The starting design is a helical minibinder of 85 residues that rests two of its helices against the strands of its target, the bacterial large ribosomal subunit protein bL21. All structures and effects on binding described here come from computation, and none is measured in an experiment.

The target sequence is: MLAVIKTGGKQYQVKAGDVLAIEKLPKSVAGDKVVFEQVLLLVDDKDNVTIGNPVVKDAKVEASIIKNYQDKKVTVVKYKAKTRYKRTVGHRQEQAQVKIEKIIS

The starting binder is: SEIEEMLKGELDPEVKDTFRKIVKILEYLKQVQGDPFLMMVLVRVIYYLAGKAMRKAREAGGKDVELAEEIVEKVLEEMERILNQ

The two are predicted to dock like this:
Amino acid sequence: MLAVIKTGGKQYQVKAGDVLAIEKLPKSVAGDKVVFEQVLLLVDDKDNVTIGNPVVKDAKVEASIIKNYQDKKVTVVKYKAKTRYKRTVGHRQEQAQVKIEKIIS
Amino acid sequence: SEIEEMLKGELDPEVKDTFRKIVKILEYLKQVQGDPFLMMVLVRVIYYLAGKAMRKAREAGGKDVELAEEIVEKVLEEMERILNQ
């Protein structure tokens, strides 16, 4: 079974047993169990496709937080309108590594 | 479509069924033009199902592998055509 979930404004294709990086979930810590309720699409074990409008009703994906971490710096370019000044600013992205435990439909 | 005509031939029923689902997603891909993030996700789902179709064709054996490979090639061509509109 495969699902497409939306979390943190991004979409992820997932299967049970997958380990993936996502944007950190608010107030989450390693070991937490989390549930993704914004399921955009399902493919079941018989390969039946359910497309959400905008989400698949009663579908959820259960996962667990393996760890939270910061990713490498993201370069941001900013301009000052008056001087056309260009500046690079380092910014770290907060990430979570999660394990997909179960897709429920 | 050309893919649907190819599916009228002799092919394992589970392989045919998987490709029919790919056709359904290809039609949905046409409808969501202008949403590049969703389009990219649908492309990945098509690749996933094409891989399953090829696995089922290899299990069925014989001519099914060659026919499924031809159908996958047409799926990829149609997908590229939709993405380049």

On the binder's second helix, I25 and Y28 lie against target V49 and I51, respectively, while K21 hydrogen-bonds to the target backbone. On the third helix, V41 meets target V4, V45 meets target L41, and Y48 reaches target L2 and K15. Farther along, binder L49, K52 and K56 gather around the target's acidic D47. This design is the running best as the rounds begin.

What happens when L42K puts a positive charge on the binder's third helix? Computed binding goes down. The leucine only grazes target L41, yet with lysine there the binder cannot be placed reliably. A likely reason is the cost of drawing a charged group out of water and setting it beside a nonpolar surface. The leucine stays.

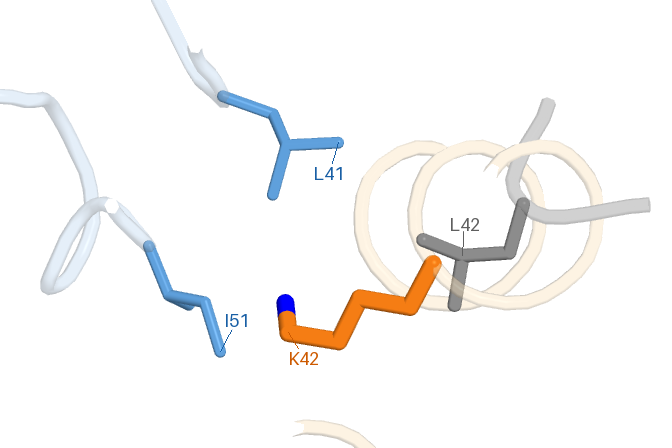
Binder substitution L42K is shown near target L41 and I51, with the old side chain in gray, the new one in orange and target residues in blue. In every panel, a dashed line is a polar contact in that particular model; the description keeps to bonds found in a majority of the models.

How does the binder take to an aromatic ring one position earlier, with V41Y? It is predicted to bind worse. The original valine sits against target V4, a pairing of two small hydrophobic side chains. The variant's position is uncertain, but tyrosine may simply need more room than this spot offers, and it is not kept.

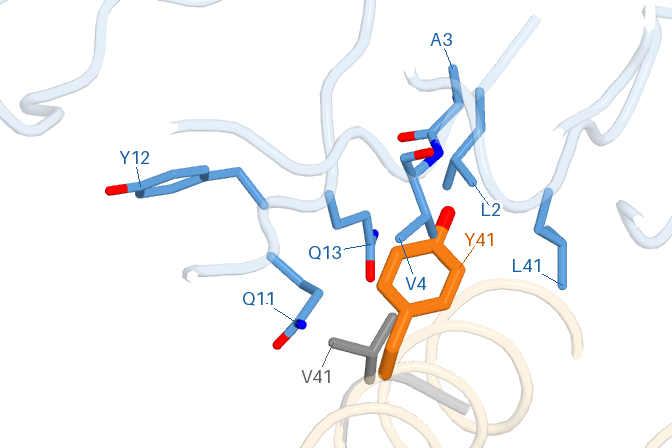
V41Y is laid onto the earlier design's pose, among target residues that include V4, Q11, Y12, Q13 and L41.

What about V45T, which keeps the shape of a third-helix side chain but trades a methyl group for a hydroxyl? Predicted affinity decreases, so the valine remains. It normally leans on target L41, whereas the threonine variant finds no convincing fit. A leucine side chain offers a hydroxyl no hydrogen bond, which could explain why matching the shape is not enough.

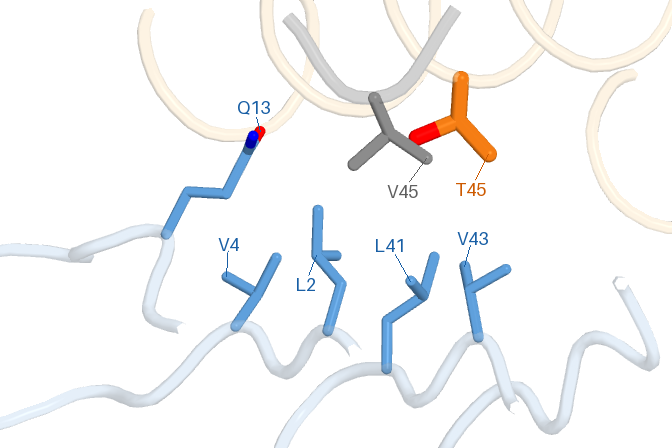
V45T appears with target L2, V4, Q13, L41 and V43.

Does reversing a charge on the second helix, with K21D, make a difference? Computed binding is about the same, and the running best is unchanged. The lysine hydrogen-bonds to the backbone of target K46 and D47 and lies along target D47, N48 and V49. Aspartate keeps only the contacts with N48 and V49. The lost hydrogen bonds seem to be worth little on balance, as is common where water can take their place.

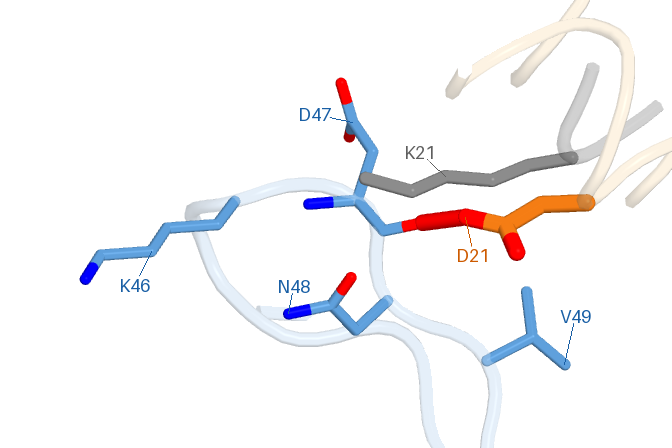
K21D is shown beside target K46, D47, N48 and V49.

And if the same position becomes aromatic, with K21Y? This variant is predicted to bind worse and is set aside. No dependable arrangement replaces the one in which lysine runs along target K46 to V49. Since aspartate gives up the charge and the backbone hydrogen bonds at no evident cost, the bulk of the ring is the more plausible problem.

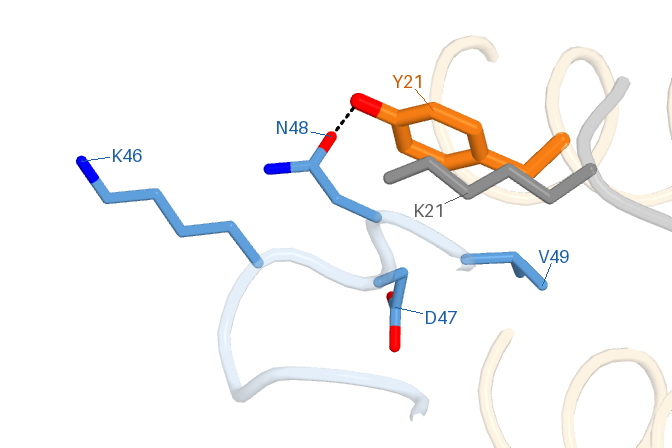
K21Y is shown with the target stretch from K46 to V49.

What does K52H do on the binder's third helix? Predicted affinity decreases, and lysine is retained. K52 both rests against target D47 and forms a salt bridge with it, while the histidine variant has no well-defined placement. Histidine is shorter and mostly uncharged at neutral pH, so it is probably a poorer partner for the carboxylate.

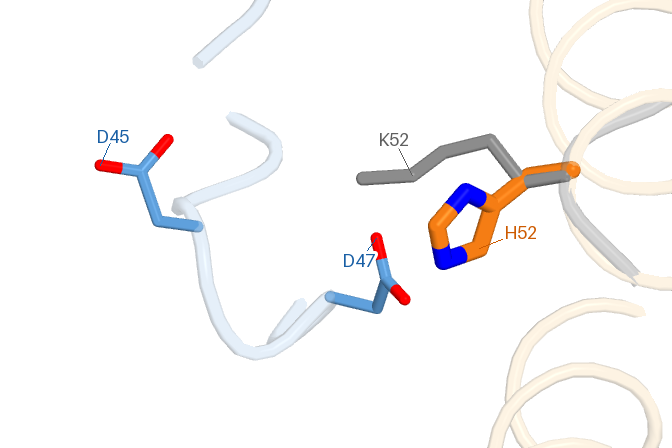
K52H is laid onto the earlier design's pose, next to target D45 and D47.

How does Y28F, which removes a single hydroxyl from the second helix, turn out? Computed binding goes down, and the substitution is dropped. Tyrosine lies against target I51, a contact that phenylalanine ought to be able to make, yet the variant's docking is uncertain. The contacts do not explain this result.

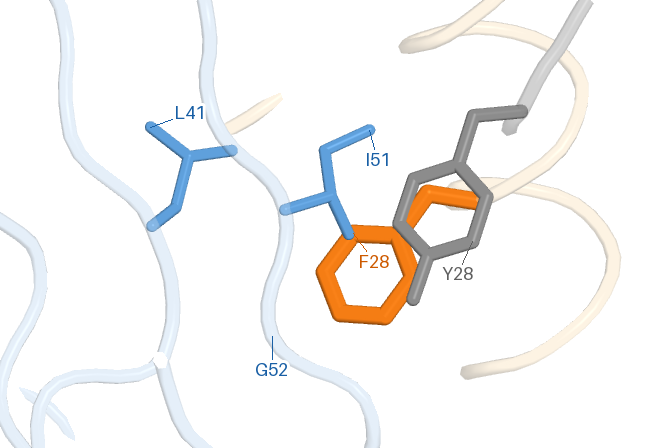
Y28F appears near target L41, I51 and G52.

Back at binder position 42, what comes of the negative charge introduced by L42E? The design is predicted to bind worse. Leucine's light touch on target L41 gives way to a complex too uncertain to interpret. With both charges disfavored, the difficulty seems to lie in losing hydrophobic character, whatever the sign, and leucine again stays.

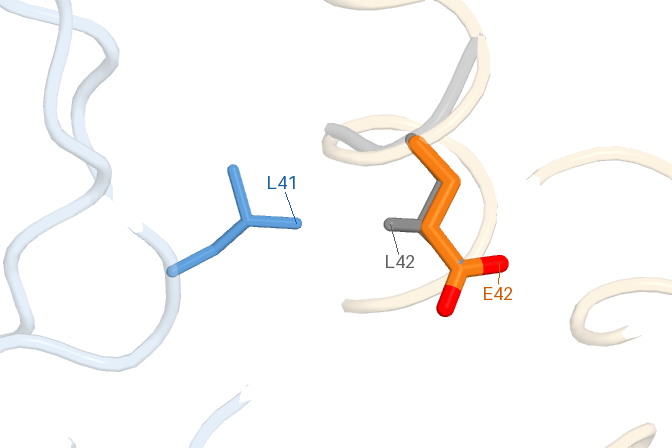
L42E is laid onto the earlier design's pose, beside target L41.

What is the effect of K56H, farther along the third helix? Computed binding falls, leaving the running best as it is. The lysine forms a salt bridge with target D47, and the histidine variant does not settle clearly on the target. As at binder position 52, a long, positively charged side chain appears to suit the way the starting design sits.

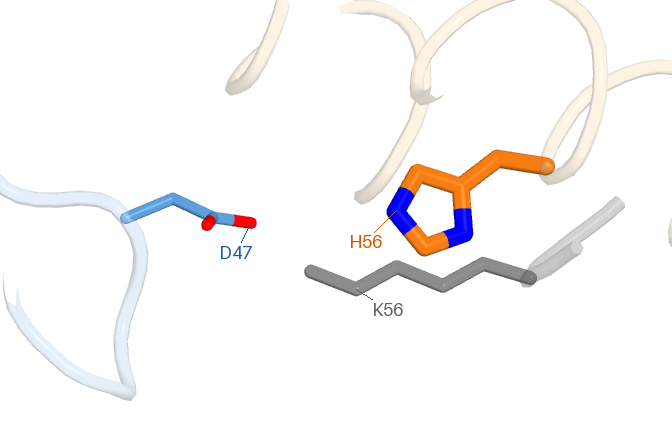
K56H is shown with target D47.

How does a smaller polar side chain fare at binder position 45, with V45S? It is predicted to bind worse and is not carried forward. Valine covers part of target L41, while serine leaves the binder without a trustworthy placement. Taken together, serine and threonine suggest that this position needs a nonpolar surface.

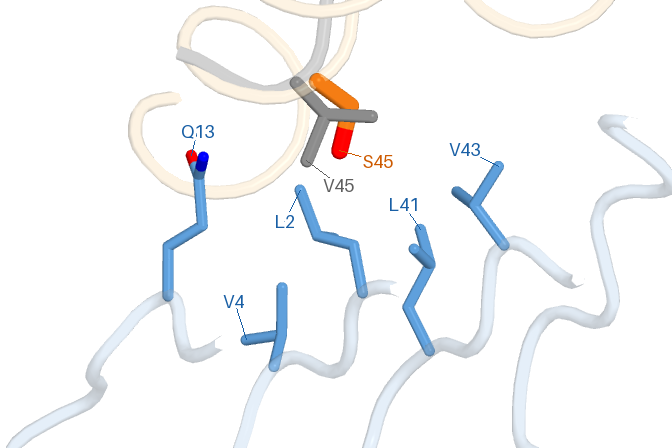
V45S is laid onto the earlier design's pose, with target L2, V4, Q13, L41 and V43.

What if Y28D replaces the second helix's tyrosine with a short acidic side chain? Predicted affinity increases greatly, and this variant becomes the running best. Aspartate still touches target I51, but the binder shifts on the target. Binder K24 gains a hydrogen bond to the backbone of target V49, binder V32 meets target I51, and binder F37 reaches target V4. In exchange, binder K21 loses its hydrogen bond to the backbone of target D47 and its contact with target N48, and binder K52 no longer lies closely against D47.

The benefit probably comes from this rearrangement, with the smaller side chain letting neighboring residues engage. Phenylalanine keeps the bulky ring and would not free that space. The following rounds build on D28.

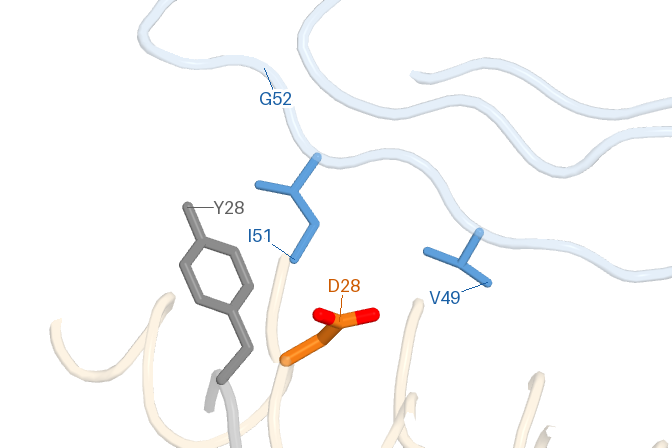
Y28D is shown with target V49, I51 and G52.

How does this design respond to L38Y, near the start of the third helix? Computed binding goes down sharply, so leucine is kept. L38 nestles among target V4, L40 and L41, and no reliable fit emerges with tyrosine. That hydrophobic cluster seems well matched to leucine and may have no room for a long, rigid ring with a polar tip.

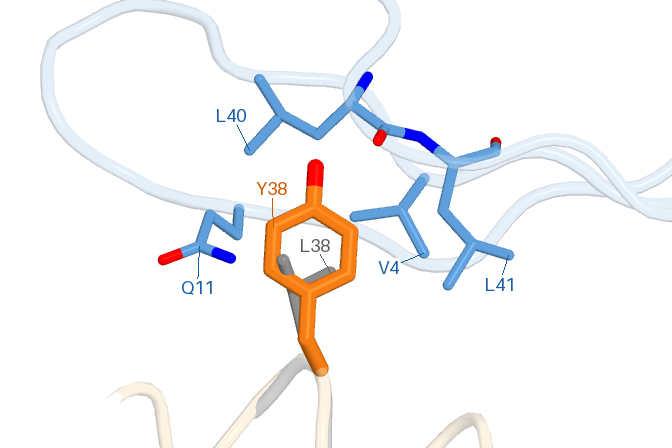
L38Y is laid onto the earlier design's pose, among target V4, Q11, L40 and L41.

What follows from K24V, which puts a short hydrophobic residue on the second helix? The variant is predicted to bind far worse and is discarded. Lysine donates a hydrogen bond to the backbone of target V49, whereas valine makes no consistent contact with the target. Its side chain has neither the reach nor a donor group, which supports the idea that this bond matters in the shifted arrangement.

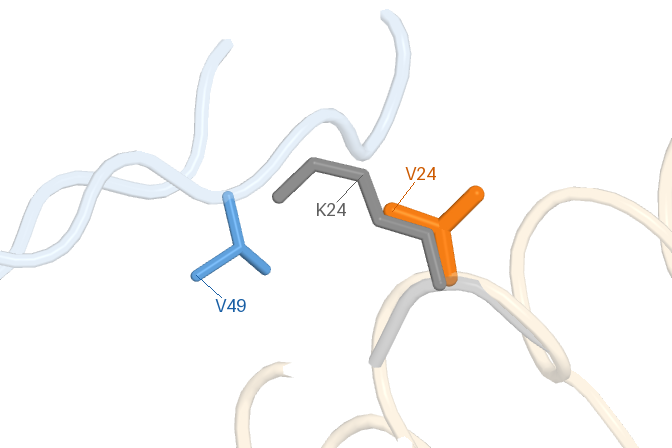
K24V appears beside target V49.

What happens if binder position 42 stays hydrophobic but grows, with L42F? Predicted affinity decreases steeply. In the running best, the leucine is now seated against target L41 and V49, and with phenylalanine the binder's position becomes doubtful. Hydrophobicity alone is evidently not enough. Considered alongside lysine and glutamate, the result points to a need for both leucine's nonpolar character and its size and shape, and L42 remains.

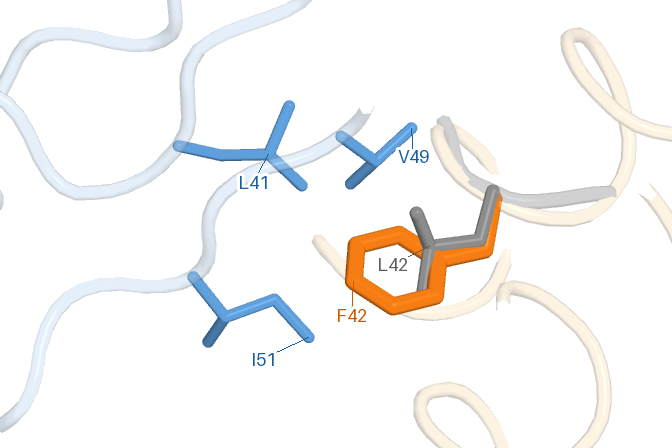
L42F is laid onto the earlier design's pose, with target L41, V49 and I51.

And what of going from aromatic to aliphatic, with F37V on the third helix? Computed binding goes down by a large margin. Phenylalanine spreads across target V4, Q11, Y12 and Q13, but valine reaches only Q11. Binder K24 also loses its hydrogen bond to the backbone of target V49, so the ring may help hold the whole binder in position. The running best keeps F37.

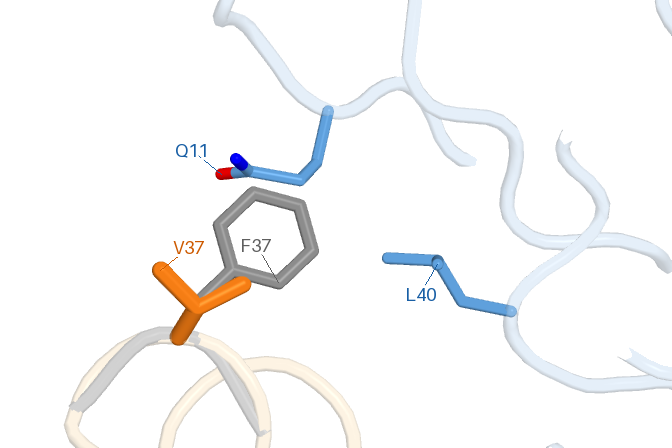
F37V is shown near target Q11 and L40, with the old binder laid onto the new pose.

What does D35N do in the loop between the binder's second and third helices? The design is predicted to bind better and becomes the running best, carrying N35 along with D28. Aspartate merely brushes target Q11, while asparagine forms a hydrogen bond with it. The two side chains are nearly the same size, but the neutral amide can donate hydrogen bonds as well as accept them, which likely makes it an easier partner here.

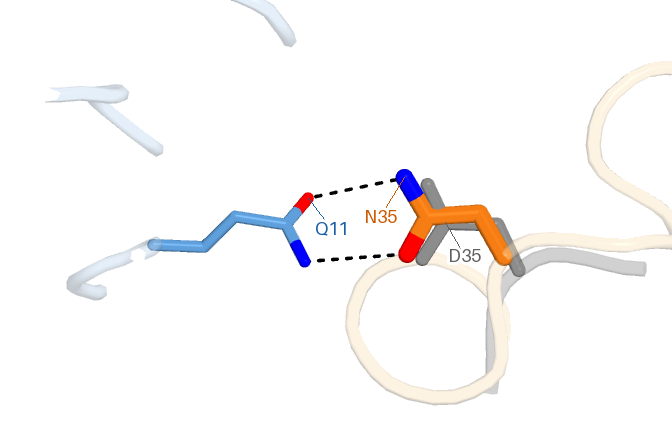
D35N is shown beside target Q11.

How does Y48M, exchanging a third-helix ring for a flexible chain, affect the design? Predicted affinity is essentially unchanged, and tyrosine stays. Although Y48 lies against target L2 and K15 in the starting design, it now only skims target D47, and methionine does the same. The position appears to have become peripheral.

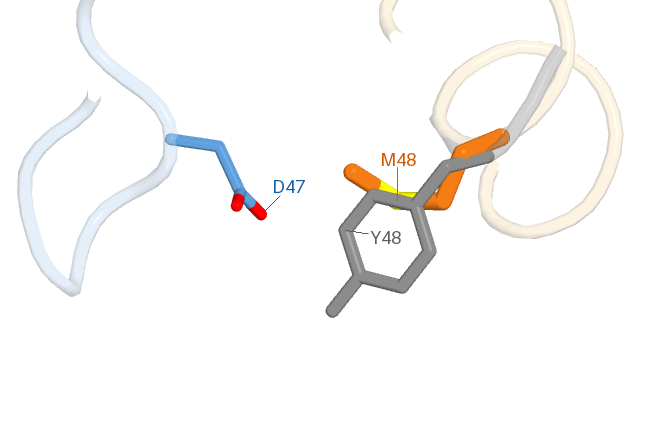
Y48M appears with target D47.

The best design overall combines Y28D and D35N. It is predicted to bind far better than the starting design, and its interface is modelled with confidence.

Its sequence is: SEIEEMLKGELDPEVKDTFRKIVKILEDLKQVQGNPFLMMVLVRVIYYLAGKAMRKAREAGGKDVELAEEIVEKVLEEMERILNQ

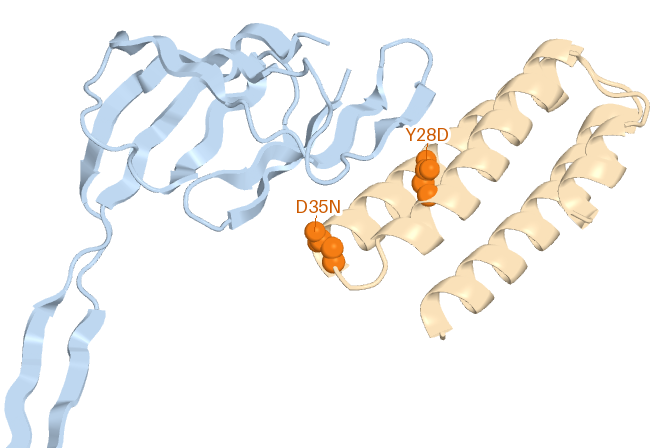
The whole final complex is shown with the target in pale blue, the binder in pale orange and the side chains changed by Y28D and D35N as orange spheres.

Against this target, the predictions favor closely fitted hydrophobic side chains over the strands. The binder's third helix supplies a broad aromatic ring at F37 for target V4 and Q11 to Q13, a leucine at 38 for target V4, L40 and L41, and another at 42 for target L41 and I51. A small valine suits binder position 41, and valine is preferred to polar residues at 45, at least in the starting arrangement. On the second helix, the short D28 is favored over an aromatic ring, while I25 and V32, neither of them varied, cover target V49 and I51.

Around this core, the predictions favor polar side chains that can reach a partner: binder K24 for the backbone of target V49, an amide at binder position 35 for target Q11, and binder K52 for target D47. Binder R44 adds an untested hydrogen bond to target Q13. Binder K56 matters in the starting design but is not among the final contacts, and there is some latitude for aspartate at 21 and methionine at 48. The changes to avoid in the binder are aromatic rings at 21, 38, 41 or 42, a charge at 42, a hydroxyl at 45, histidine in place of K52 or K56, and cutting K24 or F37 down to valine.